The target is an Asp23/Gls24 family envelope stress response protein from a Chloroflexota bacterium.

Target sequence: MSEQLGTVTVAPDVIREIVRQTARAIPGVARMDTFQSPRVNRLLTARAATGIALDLDADLATIDLFIIAEPDAPMLSLGQTLQREIQRAVEDGLGMSVKQINVHIEDVADRFATTPE

Starting nanobody, numbered sequentially along the chain: QVQLQESGGGLVQPGGSLRLSCAASGSLSDLLLLGWYRQDPGKGRELVALILSEKFPSYAGSVKGRFTISRDNAKNTVYLEMSSLKPEDTAVYYCNAKNLFAPDSRASFWGQGTQVTVSS

The predicted pose of the binder on its target:
Amino acid sequence: MSEQLGTVTVAPDVIREIVRQTARAIPGVARMDTFQSPRVNRLLTARAATGIALDLDADLATIDLFIIAEPDAPMLSLGQTLQREIQRAVEDGLGMSVKQINVHIEDVADRFATTPE
Amino acid sequence: QVQLQESGGGLVQPGGSLRLSCAASGSLSDLLLLGWYRQDPGKGRELVALILSEKFPSYAGSVKGRFTISRDNAKNTVYLEMSSLKPEDTAVYYCNAKNLFAPDSRASFWGQGTQVTVSS
Repeated sequence: MSEQLGTVTVAPDVIREIVRQTARAIPGVARMDTFQSPRVNRLLTARAATGIALDLDADLATIDLFIIAEPDAPMLSLGQTLQREIQRAVEDGLGMSVKQINVHIEDVADRFATTPE
Repeated sequence: QVQLQESGGGLVQPGGSLRLSCAASGSLSDLLLLGWYRQDPGKGRELVALILSEKFPSYAGSVKGRFTISRDNAKNTVYLEMSSLKPEDTAVYYCNAKNLFAPDSRASFWGQGTQVTVSS
């Protein structure tokens, strides 16, 4: 009865955008790992467009985020900070439960991008 | 600290329309997740609608197609336009605002609520 806050029907785009903006605010995250390639048909997932994959099972969210890290970021503590802050943002902001947050550091940014236009 | 005050509630017949307003004492541009919740006596609060920035609204299934959430930054106000109202929409409606994106300044603010009653 006391759990009716945060009903289960939040649009996935809202969830992804909260995750994206939370991640980009964390020092050490250069950008989300997005991609588009003219040769690759878009099997086209929100992952490609946003760098975030969601698996929503009832009220439980499994979140995979794919980022490009800043040079010299402390990778273990960056991942742990991302997990903590994203869980808090999703649970406190949306009233959803988070089952798991997986952080994938795909590359390290500096002067050369690994995400060509 | 942001203070929120709802207005626009009232008694309306089934099928009618109302527009709820939520005035903020601070700038809404700093509060990125805005929402409307509702509550019957003795029950928990139910999410009605959320809006992130101007681009990402989300609606409970029971109100989709009938309610519209929006914001007006110049007036520091968020709105819920309700149409095709049903007796089941009778509740106290609460405005909520959150800034989720600054790790050190996360805050959640609630208004006092405004009563909506849909009855013949």

All structures and binding outcomes here were predicted from models of the complex, not measured.

The first round applied S29D+S58N to the starting design, the initial baseline. The binder's Ser29 had no steady contact, while its Ser58, in CDR2, lay against the target's Ala11 and hydrogen bonded to that residue's backbone. The thing to know about this pair is that it was predicted to weaken the interaction greatly. No reliable binding pose emerged. The longer asparagine may have spoiled a short-range hydrogen bond, though the added charge could also have contributed.

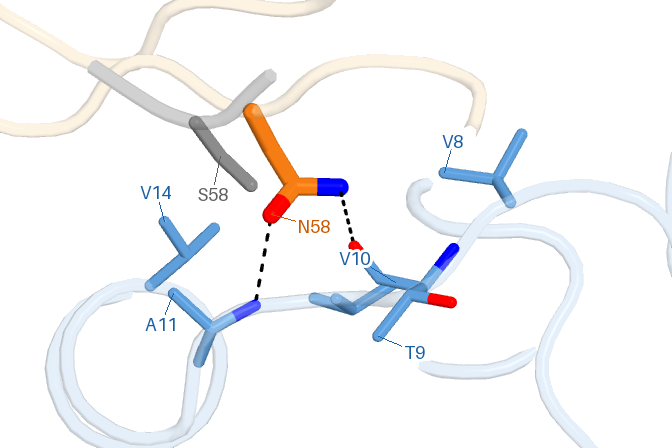
S58N beside target Val8 to Ala11 and Val14, with the old side chain gray, the new one orange and target residues blue. Here and below, any dashes link polar atoms that lie close in one sampled model; only those that persist from model to model count as bonds in the text.

Round 2 tested L33H+Y59N. Leu33, in CDR1, rested on the target's helical Ile18 and Gly93, and Tyr59 only grazed target Thr9. The variant was expected to lose much of its affinity, and it could not be placed with confidence. A polar imidazole seemed a poor match for a nonpolar patch, but this round could not separate the mutations.

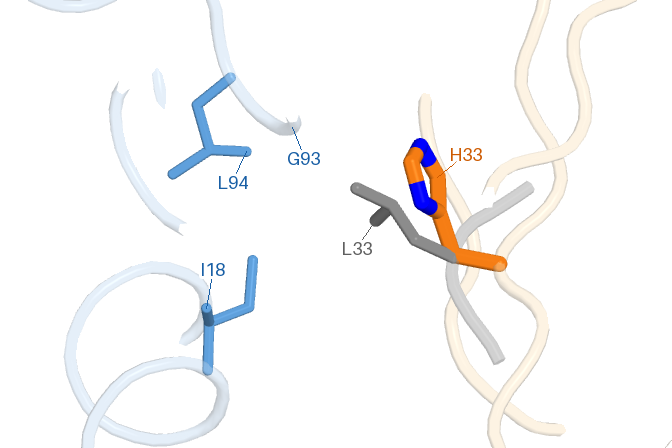
L33H laid onto the earlier pose, near target Ile18, Gly93 and Leu94.

Round 3 combined F56E+F101Y. Phe56, in CDR2, covered target Asp13, Val14 and Glu17, while Phe101, in CDR3, leaned on target Gln21. Computed affinity was far lower than the baseline's, with no dependable pose. Glutamate would have brought negative charge to an already acidic surface, a plausible cause, though the tyrosine's share remained unknown.

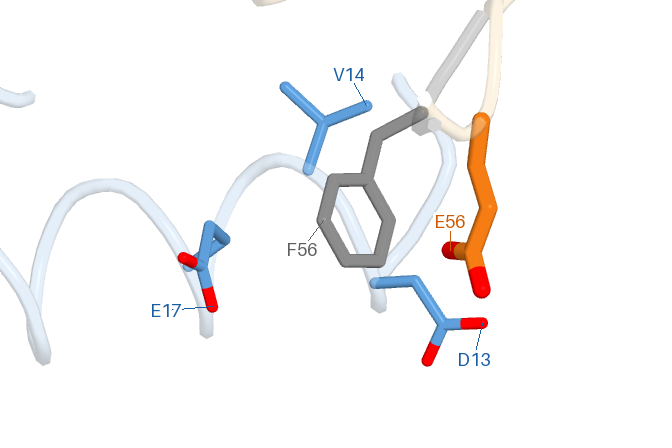
F56E laid onto the earlier pose, facing target Asp13, Val14 and Glu17.

Round 4 made the single mutation L31F at a CDR1 position with no steady target contact. It was predicted to weaken the interaction. The new ring reached target Gln21, so the contacts did not explain the loss; the extra bulk may have disturbed the loop.

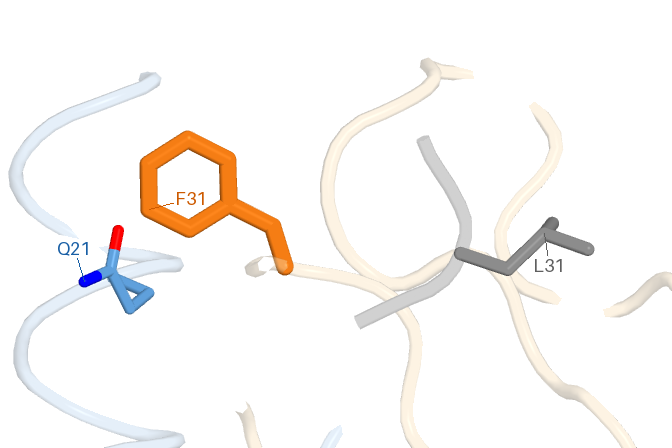
L31F near target Gln21, with the old binder laid onto the new pose.

Round 5 introduced L100F+R106P in CDR3. Leu100 touched target Ile18, and Arg106 formed a salt bridge with target Glu85. This variant was expected to lose affinity. Phe100 spread across target Ile18, Ala89 and Gly93, but Pro106 made no lasting contact. Losing the salt bridge, or constraining the backbone with proline, may have outweighed the broader packing.

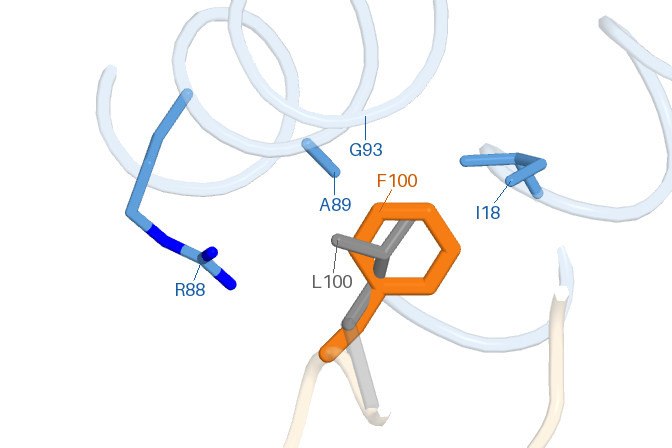
L100F among target Ile18, Arg88, Ala89 and Gly93.

Round 6 tried S58G+L100I, replacing the serine bonded to target Ala11 and the leucine on target Ile18. Modelled affinity was lower than the baseline's. Ile100 met target Ile18 and Ala89, while Gly58 merely brushed target Thr9. Elsewhere, binder Leu47 gained contact with target Val8, and binder Gly61 made a backbone hydrogen bond with target Thr7. These additions apparently did not make up for the serine's lost hydrogen bond.

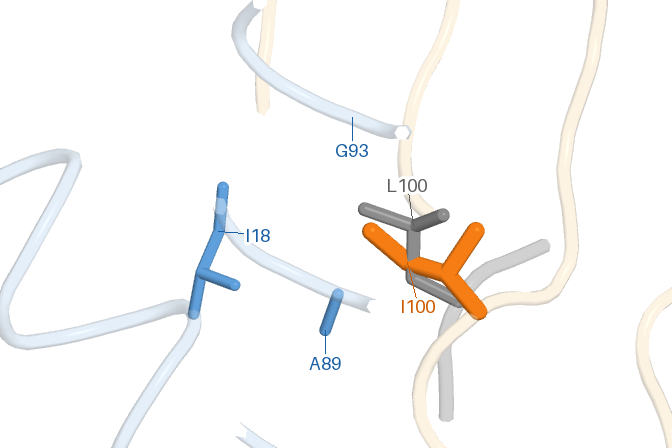
L100I with target Ile18, Ala89 and Gly93.

Round 7 paired S58D+F101M, changing the residues that met target Ala11 and Gln21, respectively. The pair was predicted to weaken the interaction severely, and the model settled on no trustworthy pose. Aspartate cannot ordinarily donate a side-chain hydrogen bond as serine can, and its charge is costly to bury. The flexible methionine may also have played a part.

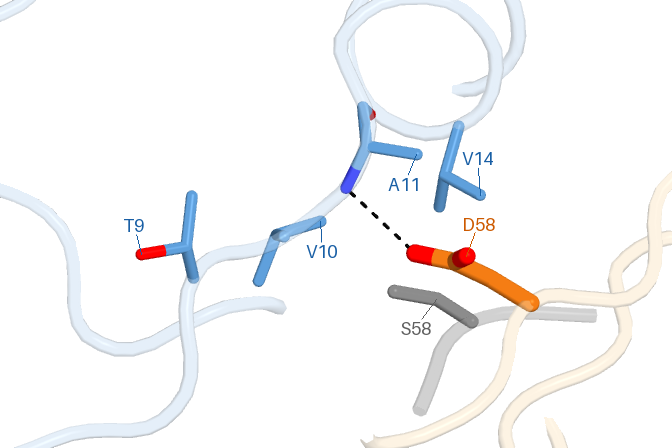
S58D beside target Thr9, Val10, Ala11 and Val14.

Round 8 applied K55E+F56Y in CDR2. Lys55 had no steady partner, and Phe56 lay over target Asp13, Val14 and Glu17. The variant was expected to bind less tightly. Glu55 also lacked a partner, while Tyr56 kept the two acidic residues but lost Val14. Reduced nonpolar contact and a charge reversal near an acidic surface were both plausible causes.

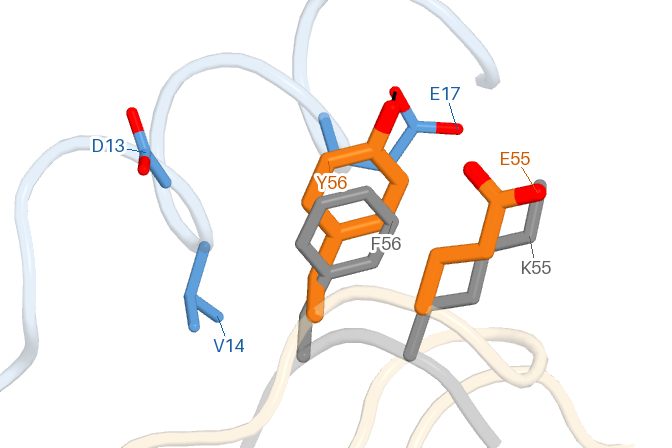
K55E+F56Y with target Asp13, Val14 and Glu17.

Round 9 tested E54G+S58G, removing the side chains of Glu54, which made no steady contact, and Ser58, which bonded to target Ala11. Predicted affinity fell below the baseline's, and the pose was uncertain. Two glycines may have loosened CDR2, besides removing the serine hydroxyl.

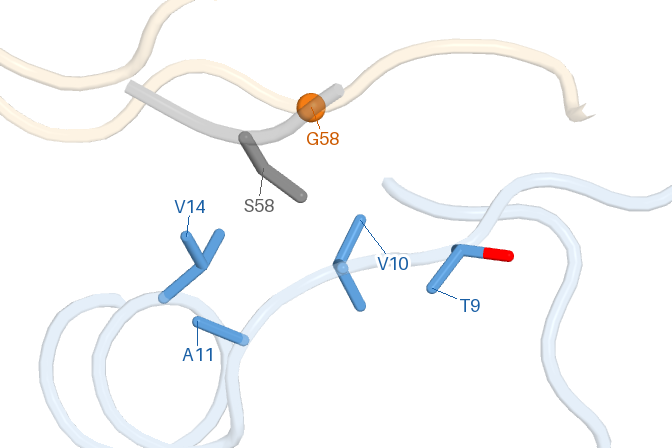
S58G near target Thr9, Val10, Ala11 and Val14.

Round 10 combined L100I+A102P in CDR3. Leu100 sat on target Ile18, and Ala102 had no steady contact. The thing to know about this pair is that it was predicted to strengthen the interaction, and it became the baseline. Ile100 packed against target Ile18 and Gly93 and made a backbone hydrogen bond to target Arg88. Pro102 reached target Thr22 and Ala25. Proline may have both stiffened the loop and extended its nonpolar footprint, but neither mutation was tested alone.

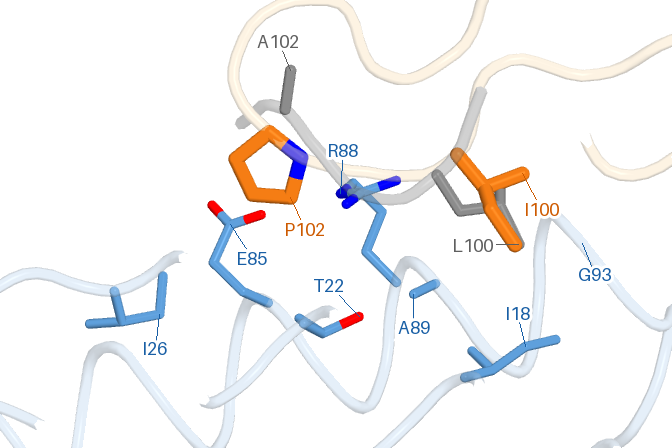
L100I+A102P among target Ile18, Thr22, Ile26, Glu85, Arg88, Ala89 and Gly93.

Round 11 made P57T in CDR2, where the proline only skimmed target Ala11 and Val14. The variant was expected to gain affinity and was carried forward as the baseline. Thr57 touched the same residues just as lightly, so contacts did not account for the gain. A less constrained backbone may have let the neighboring Phe56 and Ser58 sit more comfortably.

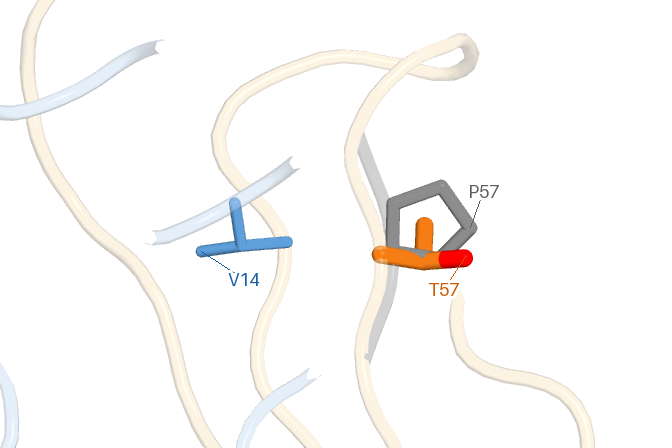
P57T near target Val14.

Round 12 introduced L33V+S58I. Leu33 still covered target Ile18 and Gly93, while Ser58 now touched target Val10 as well as bonding to Ala11. Computed affinity was far lower than the baseline's. Val33 lost steady contact, and Ile58 packed against target Val10 and Val14 without the hydrogen bond. Binder Lys98 also left target Gly93. Binder Phe56 gained contact with target Val14, and binder Gly61 a backbone bond with target Thr7, but these evidently could not offset the losses.

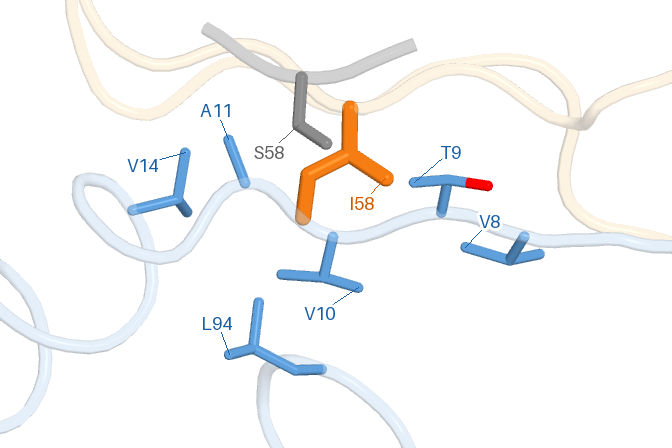
S58I with target Val8 to Ala11, Val14 and Leu94.

Round 13 tried L33F+L52G, altering the leucine over target Ile18 and Gly93 and the CDR2 leucine against target Glu17. The pair was predicted to weaken the interaction sharply, and no convincing pose was found. Phenylalanine may have crowded its patch, while glycine would have removed the side chain resting on the helix. Either could have been responsible.

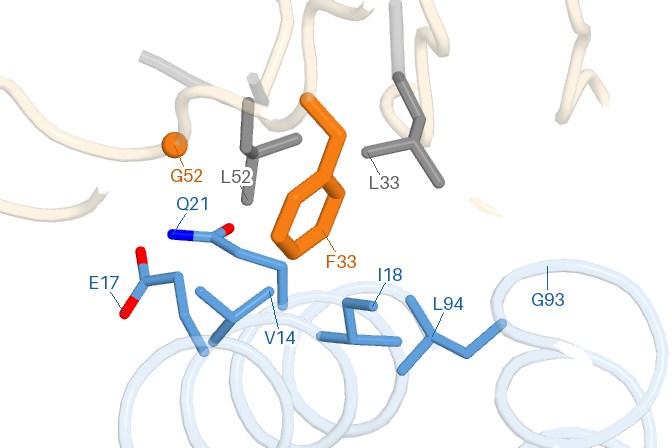
L33F+L52G with target Val14, Glu17, Ile18, Gln21, Gly93 and Leu94.

Round 14 made E54N, at a binder position without a steady partner. The variant was expected to lose affinity. Asn54 touched target Glu17, but the pose shifted and binder Pro102 lost target Ala25. Removing a negative charge near an acidic helix might have seemed helpful, yet the repositioning apparently cost more than it returned.

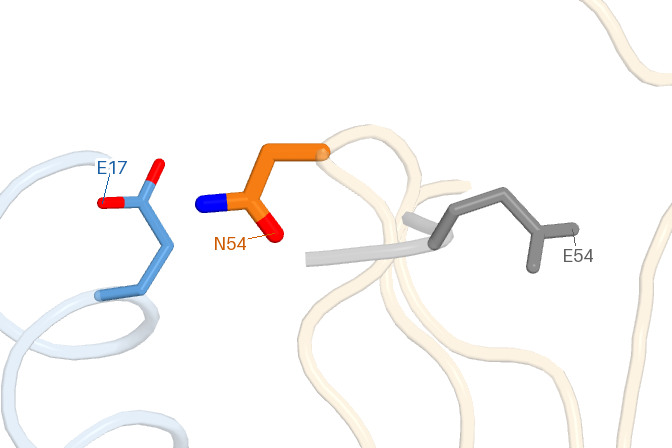
E54N near target Glu17, with the old binder laid onto the new pose.

Round 15 paired L52S+F101Q. Leu52 lay against target Glu17, and Phe101 now spanned target Ile18, Gln21 and Thr22. Modelled affinity was lower than the baseline's. Ser52 and its neighbor Ser53 hydrogen bonded to target Glu17, and Gln101 bonded to both the side chain and backbone of target Gln21. Binder Leu32 gained packing on target Ile18 and Gln21, and binder Arg106 was no longer close to the like-charged target Arg88. Because polar groups must shed water to pair up, the new bonds may have been worth less than the hydrophobic side chains they replaced.

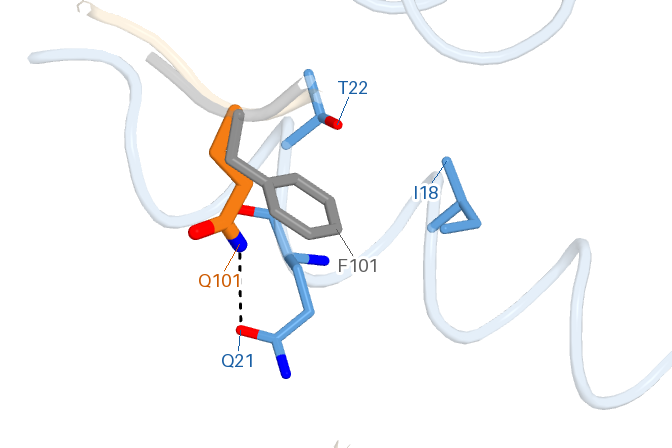
F101Q with target Ile18, Gln21 and Thr22.

Round 16 applied I100V+F101L. Ile100 covered target Ile18, Ala89 and Gly93, beside Phe101 on target Ile18, Gln21 and Thr22. The pair was predicted to leave the interaction about as strong as before, and the baseline was kept. Val100 gave up Gly93 and Leu101 gave up Ile18, while binder Arg106 again lost its proximity to target Arg88. Smaller hydrophobic residues seemed adequate here, perhaps helped by reduced repulsion.

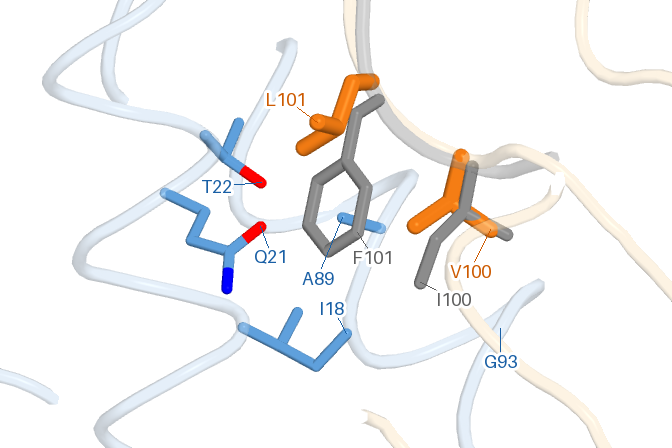
I100V+F101L with target Ile18, Gln21, Thr22, Ala89 and Gly93.

Round 17 tested L33H alone, replacing the leucine on target Ile18 and Gly93. The variant was expected to lose a great deal of affinity, and it had no reliable pose. Histidine was therefore disruptive without the Y59N of round 2. Together with the valine and phenylalanine variants, this suggested that the site favored leucine's particular reach and shape as well as its nonpolar character.

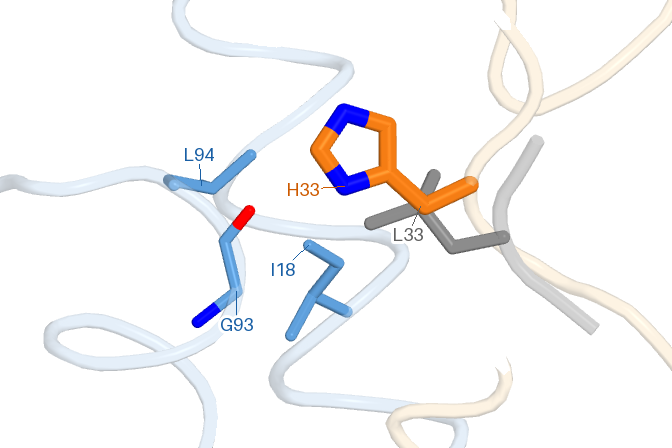
L33H with target Ile18, Gly93 and Leu94.

Round 18 combined L52K+P102T. Leu52 touched target Glu17, and Pro102 rested on target Thr22, Ala25 and Ile26. Computed affinity was far below the baseline's, and the binder could not be placed confidently. Lysine might in principle have paired with Glu17, but there was no evidence of a benefit. Partly burying its charge, losing the proline's rigidity and packing, or both could have explained the result.

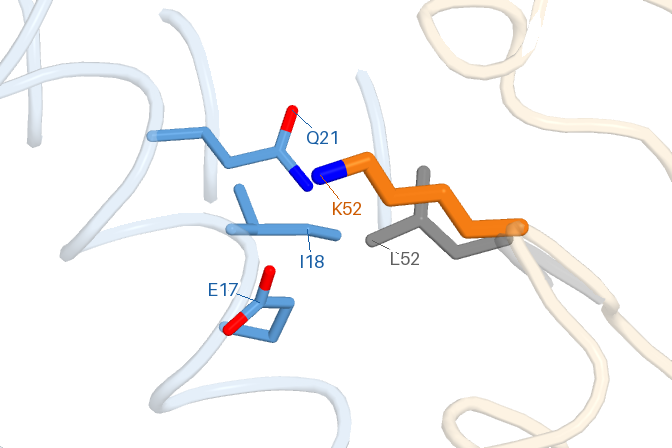
L52K laid onto the earlier pose, near target Glu17, Ile18 and Gln21.

Round 19 made F101L alone, changing the ring that spanned target Ile18, Gln21 and Thr22. It was predicted to leave binding strength essentially unchanged and was not adopted. Leu101 retained Gln21 and Thr22, binder Leu32 picked up target Gln21, and binder Arg106 was no longer near target Arg88. An aromatic ring thus appeared dispensable, and comparison with round 16 suggested that I100V had made little difference.

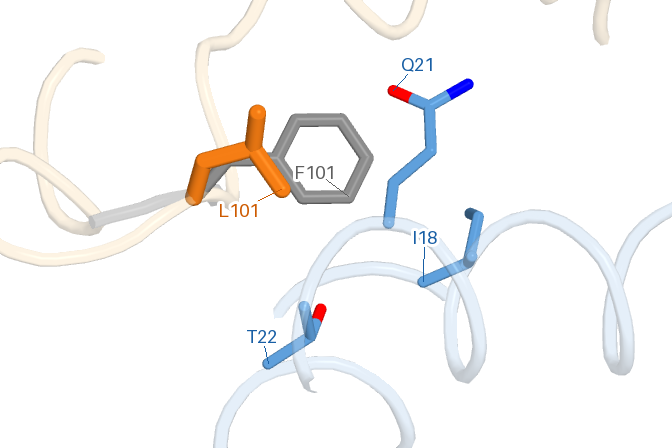
F101L with target Ile18, Gln21 and Thr22.

The best design was the baseline established in round 11, carrying P57T+L100I+A102P. It was predicted to bind far better than the starting nanobody, with moderate confidence in the modelled interface.

Final sequence: QVQLQESGGGLVQPGGSLRLSCAASGSLSDLLLLGWYRQDPGKGRELVALILSEKFTSYAGSVKGRFTISRDNAKNTVYLEMSSLKPEDTAVYYCNAKNIFPPDSRASFWGQGTQVTVSS

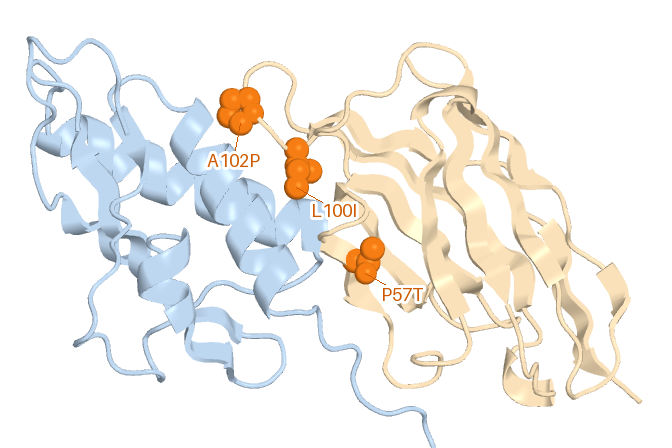
The final complex, with the target pale blue, the binder pale orange and the side chains that differ from the start as orange spheres.

The predictions favored a binder that covered the target's helical face with well-fitted nonpolar side chains. Around target Ile18, Ala89 and Gly93, that meant leucine at binder position 33 and isoleucine or valine at 100, with Lys98 also touching Gly93. Phenylalanine or leucine at 101 covered target Gln21 and Thr22, and proline at 102 extended the interface to target Ala25 and Ile26.

In CDR2, the favored arrangement kept Leu52 and Phe56 against the acidic stretch at target Asp13 and Glu17, with threonine preferred over proline at 57. Position 58 appeared to need serine, a small donor for the backbone of target Ala11: every variant replacing it fared worse, although each carried a second mutation. The framework's Leu47 and Ser62 added contacts with target Val8 and Leu5.

The predictions argued against histidine at 33 and, less directly, against resizing that leucine, adding negative charge to CDR2, or trading hydrophobic packing for polar bonds. New contacts alone were no guide, since both L31F and E54N made them and still lowered predicted affinity.